The binder covered a mostly helical patch on the calponin-homology domain of mouse sperm flagellar protein 2. Two helical stretches and some nearby loop residues formed this surface, where serine, threonine, asparagine and glutamine lay among a few hydrophobic side chains. The binder was a nanobody, with binding loops CDR1, CDR2 and CDR3.

Target sequence: MSEILCQWLNQELRVSRTVSPKSFAKAFSNGYLIGEVLFKFELQSDFAEFSESRGSTAKLNNFSRLQPTLHLLGLQFDQNVAQSIITEKPGAATKLLYQLYIALQ

Starting nanobody: EVQLVESGGGLVQPGGSLTLSCAASGSTSSIVLYAWYRQAPGKKRELVAEIFGEDRKDYMDSVKGRFTISRDNAKNSVYLQMNSLRAEDTAVYYCAAIKWTGLGHPYTHWGQGTLVTVSS

Backbone model:
Amino acid sequence: MSEILCQWLNQELRVSRTVSPKSFAKAFSNGYLIGEVLFKFELQSDFAEFSESRGSTAKLNNFSRLQPTLHLLGLQFDQNVAQSIITEKPGAATKLLYQLYIALQ
Amino acid sequence: EVQLVESGGGLVQPGGSLTLSCAASGSTSSIVLYAWYRQAPGKKRELVAEIFGEDRKDYMDSVKGRFTISRDNAKNSVYLQMNSLRAEDTAVYYCAAIKWTGLGHPYTHWGQGTLVTVSS
Repeated sequence: MSEILCQWLNQELRVSRTVSPKSFAKAFSNGYLIGEVLFKFELQSDFAEFSESRGSTAKLNNFSRLQPTLHLLGLQFDQNVAQSIITEKPGAATKLLYQLYIALQ
Repeated sequence: EVQLVESGGGLVQPGGSLTLSCAASGSTSSIVLYAWYRQAPGKKRELVAEIFGEDRKDYMDSVKGRFTISRDNAKNSVYLQMNSLRAEDTAVYYCAAIKWTGLGHPYTHWGQGTLVTVSS
């Protein structure tokens, strides 16, 4: 995982939770921090509706809310990508966040 | 469309057991999660148990160890095994299915509900 992503998230954007290479998959598994990043760029107006509740229902709701915004930014994102990130499949969250990093430059 | 039909509710004594069933039919391929909810009179509907994919299960704290959610893909059915029933478990139980839509909002299909009464 790129140390550039963690520096961007922690130091430039200052997201609400410190992210490390080891914690990356878990930190993004519920989609909340992705919503926070988009909100900081004024791209996710419904961020107040995002939940940090545990359980797959809350995570699915968050990722469903993200899809139109990610699509508008030209990112590859669908139900299968969401599932991969929710289940913390190696590299899944990193791949999405790298695309997001590039799109937001 | 997706249709969900619950069955197996009834009257049971405290400490007893029931198995609820939910038969799913229609366009079920985009359903990513099944859940059981319940609603007691005068209370908000609450999530009881969920199953994501084949075996990723989660439960509300008050039913852990007593209730088990499961699914049978061959029968397109979802089950809730309820053991050690208590008076506070009395409610209408609803099967729910969450469908991925891509429209930026969750879409949940609901069954009609099945009444569980635990008499004390």

All structures and binding effects described here were computed, not measured in a laboratory. Numbering runs sequentially along each chain rather than following an antibody scheme. Each design added mutations to the template, the best design so far, which was initially the starting nanobody.

## Design 1: positions 50, 52 and 105

The first mutations were E to Q at position 50 and F to H at position 52 in CDR2, and H to L at position 105 in CDR3. E50 had lain against target G55 and S56, hydrogen bonding to the backbone of S56 and T57 and to the T57 side chain. F52 had covered target S56, L60, Q83 and I86, while H105 had grazed target S64.

The design ranked far worse than the template, and no reliable binding pose emerged. Removing a charged hydrogen-bond acceptor and making a hydrophobic contact more polar could both have contributed.

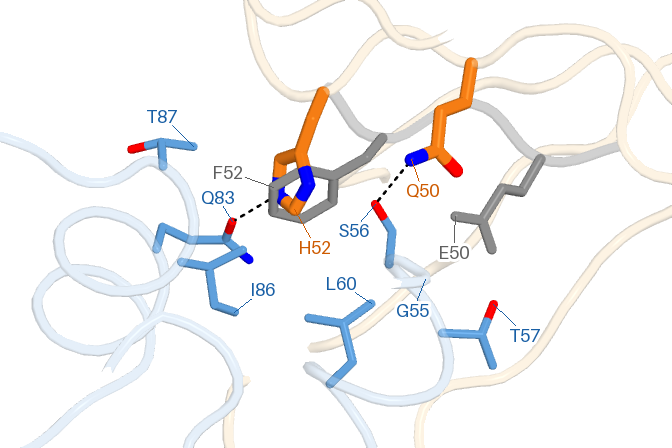
F to H at position 52 and E to Q at position 50, with old side chains gray, new ones orange, and target residues including S56, T57 and L60 blue. Each close-up shows one of several predicted models, with close polar atoms joined by dashes; the description keeps to bonds found in a majority of the models.

## Design 2: positions 52, 100 and 106

This design combined F to L at position 52 with W to A at position 100 and P to S at position 106 in CDR3. F52 had its starting contacts, and P106 had rested on target N61. W100 had spanned target L60, F63, S64, Q67, F77, D78, Q79 and A82, with a hydrogen bond to Q67.

Predicted affinity fell steeply, and the nanobody could not be placed with confidence. Losing tryptophan was the likeliest cause, since alanine cannot fill the space of an indole ring, although that mutation was never tested alone.

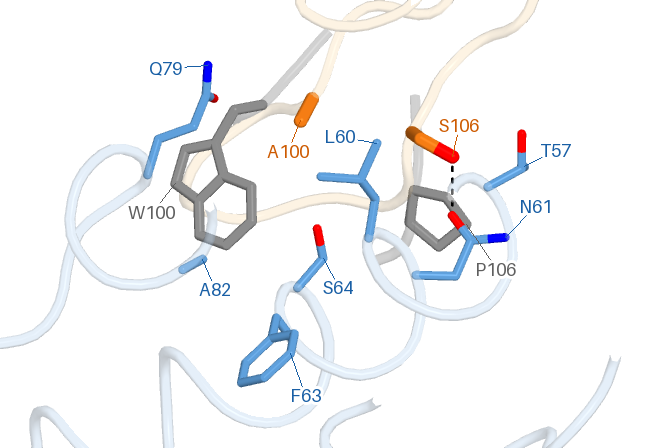
W to A at position 100 and P to S at position 106, near target L60, N61, F63 and S64.

## Design 3: positions 52, 53, 98 and 102

CDR2 received F to L at position 52 and G to L at position 53, and CDR3 received I to L at position 98 and G to S at position 102. F52 had touched target S56, L60, Q83 and I86, whereas G53 had no lasting contact. I98 had met target T57, and G102 had skimmed target Q67 and P68.

The combination outperformed the template in silico and replaced it. L52 kept target S56 and L60, L53 brushed target Q83, and L98 shifted to target L60. S102 stayed peripheral, but the backbone of neighbouring binder T101 gained a hydrogen bond to target Q67. The loops may have settled more comfortably, though no single mutation could be credited.

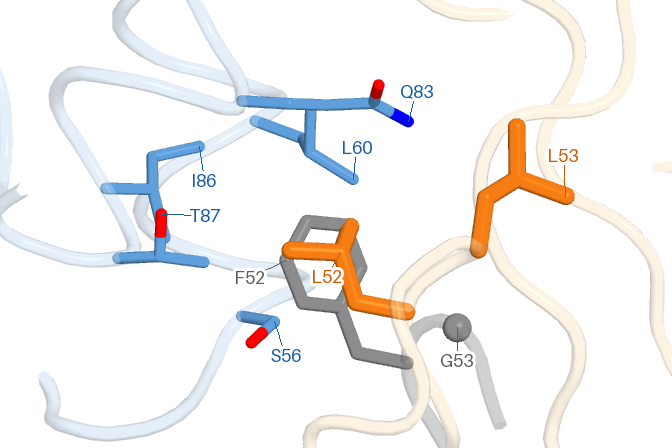
F to L at position 52 and G to L at position 53, beside target S56, L60 and Q83.

## Design 4: position 104

The only mutation was G to L at position 104, where the CDR3 glycine had lightly touched target S64, R65 and P68.

It was predicted to be very harmful. L104 only grazed target S64, and despite a few new contacts elsewhere, binder E50 lost its hydrogen bonds to target T57. Glycine permits tight turns and close approaches, so leucine may have distorted the loop and shifted the whole nanobody.

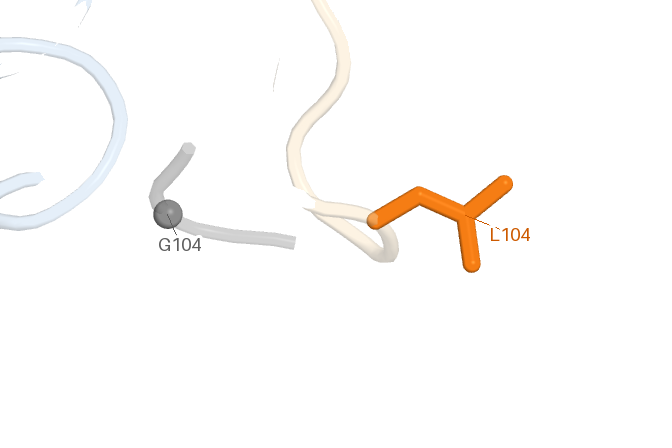
G to L at position 104, with the old binder laid onto the new pose and no target residue close enough to draw.

## Design 5: position 54

Next came E to Q at position 54 in CDR2. The glutamate had just reached target T87.

The design scored level with the template, which was retained. Q54 lay against target Q83 and hydrogen bonded to T87, while binder R56 bonded to the backbone of target I86. Exposed hydrogen bonds compete with water, which may explain why these brought no clear gain.

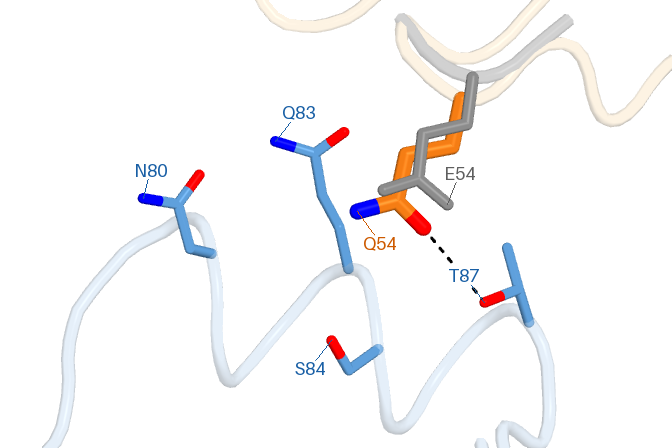
E to Q at position 54, near target N80, Q83, S84 and T87.

## Design 6: positions 50, 56 and 103

The mutations were E to R at position 50 and R to T at position 56 in CDR2, plus L to Y at position 103 in CDR3. E50 had bonded to target S56 and T57, R56 had leaned on target T87, and L103 had brushed target P68.

This design scored far below the template and yielded no dependable pose. Position 50 was the main suspect: backbone NH groups at the start of a helix, where target S56 and T57 sat, generally suit a carboxylate much better than a positive arginine.

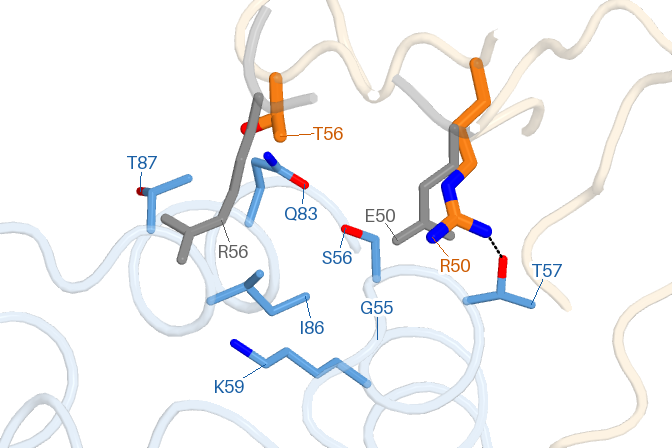
E to R at position 50 and R to T at position 56, with target S56, T57, K59 and T87.

## Design 7: position 106

Here the mutation was P to H at position 106, replacing the proline that had rested on target N61.

It underperformed the template in silico. H106 hardly reached N61, and hydrogen bonds were lost between binder E50 and the target T57 backbone, and between binder T101 and target Q67. The flat imidazole ring probably fitted poorly and nudged the loops out of position.

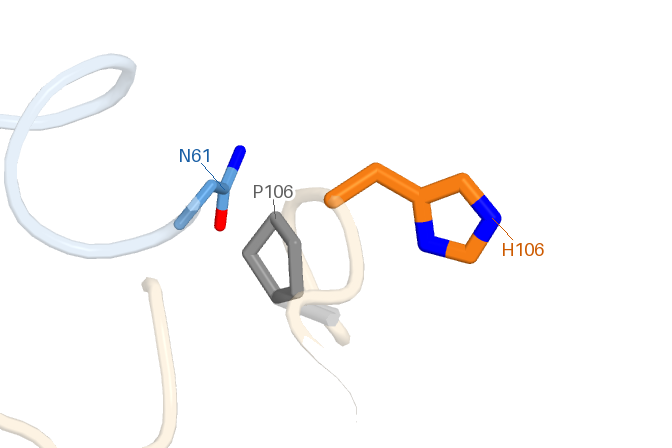
P to H at position 106 beside target N61, with the old binder laid onto the new pose.

## Design 8: positions 54, 98 and 102

This design carried E to A at position 54, L to F at position 98 and S to D at position 102. L98 had contacted target L60, while E54 had skimmed target T87 and S102 target Q67 and P68.

Predicted affinity fell relative to the template. Yet F98 spread over target T57, L60 and N61, the A54 backbone bonded to target Q83, and D102 remained marginal. A salt bridge between binder D61 and target R54 disappeared, but the contacts did not clearly explain the decline.

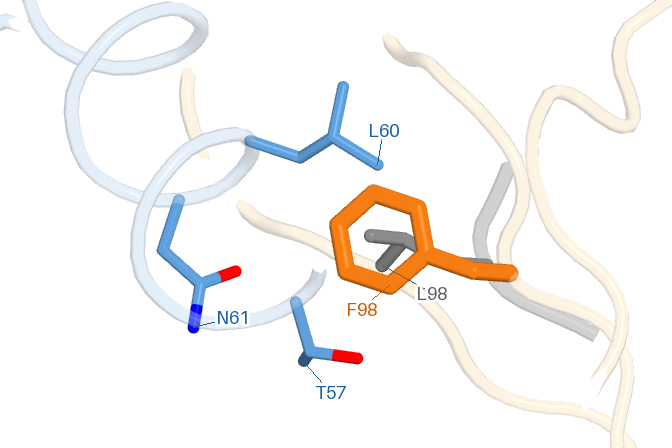
L to F at position 98, against target T57, L60 and N61.

## Design 9: position 106

The proline lying on target N61 was replaced again, this time by P to T at position 106.

The design ranked better and became the template. T106 hydrogen bonded to N61, and binder D58 gained a bond to target S56, although binder T101 lost its bond to target Q67. A compact side chain offering a hydroxyl to the asparagine amide plausibly accounted for the gain.

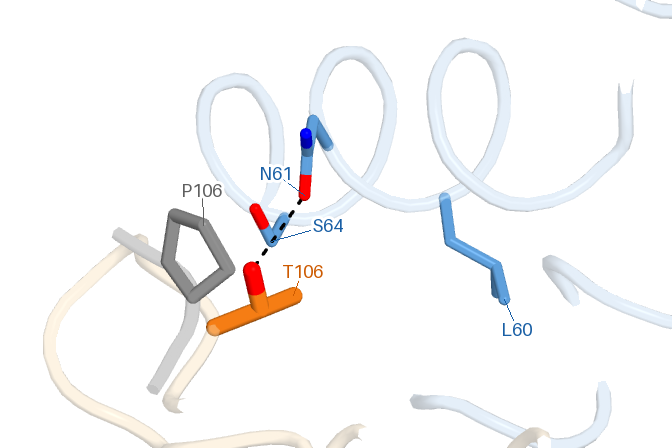
P to T at position 106, with target L60, N61 and S64.

## Design 10: positions 32, 50 and 106

Each loop took one mutation: V to T at position 32, E to N at position 50 and T to H at position 106. V32 had touched target L60 and Q79, E50 had bonded to target S56 and T57, and T106 to target N61.

The design underperformed badly in silico, leaving no trustworthy pose. Histidine at 106 had already been unfavourable alone, and the shorter, neutral N50 and more polar T32 may have added to the damage.

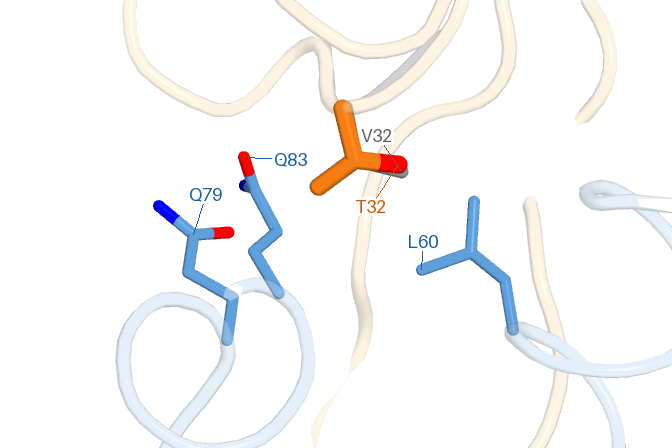
V to T at position 32, near target L60, Q79 and Q83.

## Design 11: position 106

The mutation T to L at position 106 replaced the threonine that had hydrogen bonded to target N61.

It was predicted to be harmless but no improvement, so the template kept threonine. L106 nestled against target L60, N61 and S64, and the backbone of binder G104 bonded to S64. Broader packing apparently made up for the missing hydroxyl.

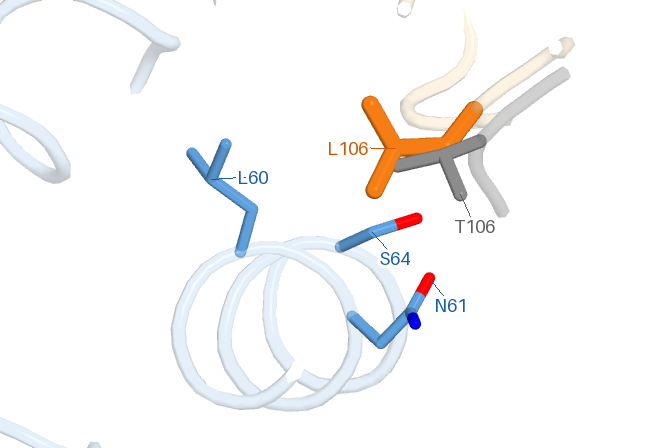
T to L at position 106, with target L60, N61 and S64.

## Design 12: positions 56, 106 and 107

This design joined R to T at position 56, T to L at position 106 and Y to L at position 107. R56 had touched target T87 and bonded to the target I86 backbone, while sitting near the target's positively charged K59. T106 had bonded to target N61, and Y107 had made no stable contact.

It scored above the template and took its place. T56 only brushed target S56 and T87, L106 covered target L60, N61 and S64, and L107 stayed off the interface. Binder L53 settled onto target Q83, and binder T101 regained its bond to target Q67. Because L106 alone had been neutral, relief of charge repulsion at position 56 was a reasonable explanation, though it was not isolated.

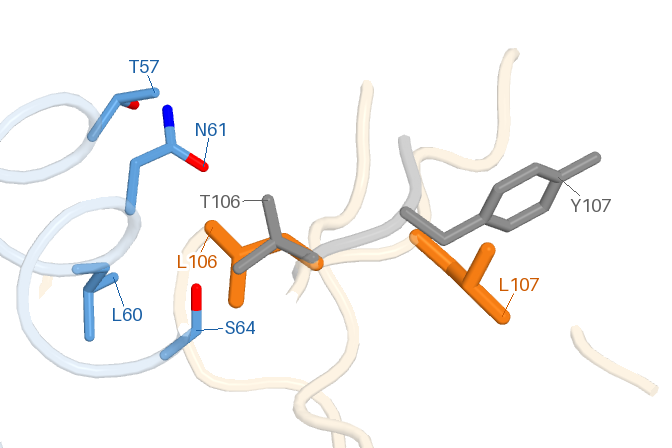
T to L at position 106 and Y to L at position 107, with target T57, L60, N61 and S64.

## Design 13: position 53

In CDR2, L to N at position 53 changed a residue that had lain against target Q83.

Predicted affinity held about steady, and the template stayed. N53 made only glancing contact with target Q83 and T87, suggesting that the leucine's packing at this edge had contributed little.

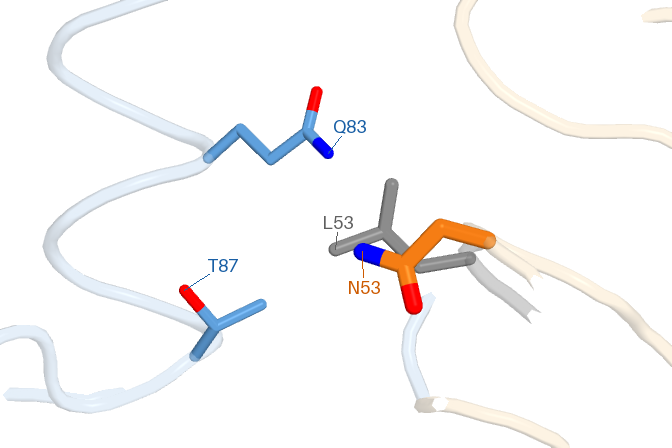
L to N at position 53, near target Q83 and T87.

## Design 14: positions 32, 52, 98 and 106

The mutations were V to I at position 32, L to I at position 52, L to G at position 98 and L to F at position 106. V32 had contacted target L60 and Q79, L52 target S56 and I86, L98 target T57, and L106 target L60, N61 and S64.

The result ranked far worse than the template. I32 met target L60 and Q83, I52 made only faint contacts, G98 made no steady ones, and F106 moved to target T57 and L60. Binder E50 lost its bonds to target T57. Reshaping so much hydrophobic surface probably disturbed the fit, with the blame impossible to divide.

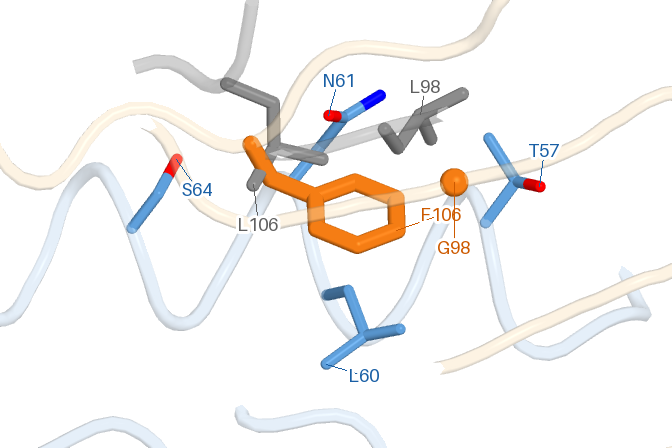
L to F at position 106 and L to G at position 98, with target T57, L60, N61 and S64.

## Design 15: positions 32, 33 and 104

In CDR1, V to Y at position 32 and L to Q at position 33 accompanied G to T at position 104 in CDR3. V32 had touched target L60 and Q79, L33 had touched target S56 and L60, and G104 had skimmed target S64, R65 and P68.

Together they were predicted to be highly harmful, and the pose was uncertain. Bulkier or more polar neighbours may have suited target L60 poorly, and replacing G104 had already proved costly in design 4.

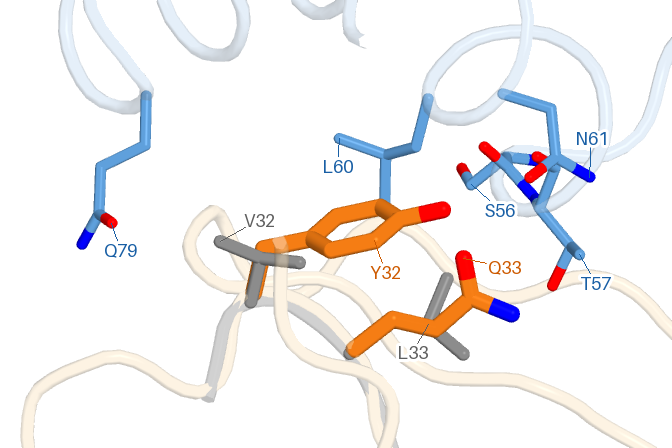
V to Y at position 32 and L to Q at position 33, laid onto the earlier design's pose near target S56, L60 and Q79.

## Design 16: positions 32, 52 and 53

This design combined V to I at position 32, L to F at position 52 and L to N at position 53. V32 had rested on target L60 and Q79, L52 on target S56 and I86, and L53 on target Q83.

It scored below the template. F52 additionally reached target L60, Q83 and T87, and N53 hydrogen bonded to Q83, but I32 lost target Q79 and binder T101 lost its bond to target Q67. Since N53 alone had been neutral, extra bulk at position 32 or 52 was the likelier cause.

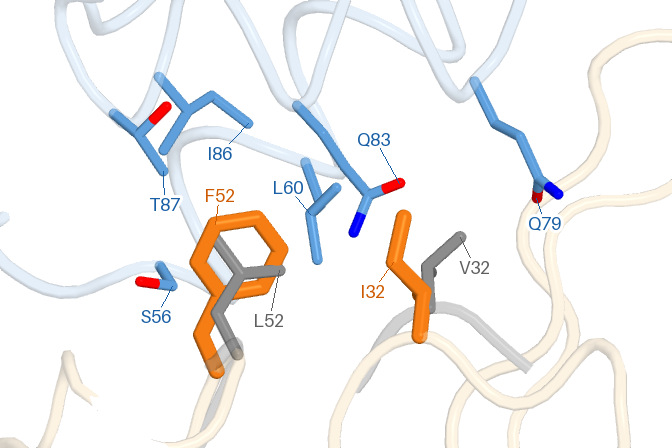
L to F at position 52 and V to I at position 32, near target S56, L60, Q79, Q83 and I86.

## The resulting nanobody

Design 12 was the best overall, ranking far better than the start, with a confidently predicted interface. It carried L52, L53, L98 and S102 from design 3, plus its own T56, L106 and L107.

Final sequence: EVQLVESGGGLVQPGGSLTLSCAASGSTSSIVLYAWYRQAPGKKRELVAEILLEDTKDYMDSVKGRFTISRDNAKNSVYLQMNSLRAEDTAVYYCAALKWTSLGHLLTHWGQGTLVTVSS

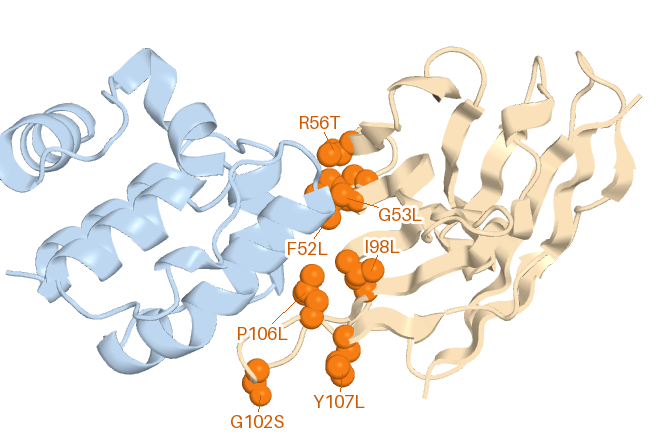
The whole final complex, with the target pale blue, the binder pale orange and side chains that differ from the start as orange spheres.

The predictions favoured keeping two apparent anchors on the binder: W100, spread across target L60, F63, F77 and their neighbours, and E50, hydrogen bonded to target S56 and T57. Every design that replaced either ranked far worse, though always with other mutations present. Around them, the favoured side chains were moderately sized and aliphatic: valine at 32 and leucine at 33, 52 and 98. Position 106 did about equally well with threonine bonding to target N61 or leucine lying across it, while positions 53 and 54 tolerated polar amides.

The predictions argued against replacing binder G104 or placing histidine at 106. Less directly, they disfavoured phenylalanine at 106, added bulk or polarity in CDR1 beside target L60, and a positive charge at position 56 near target K59.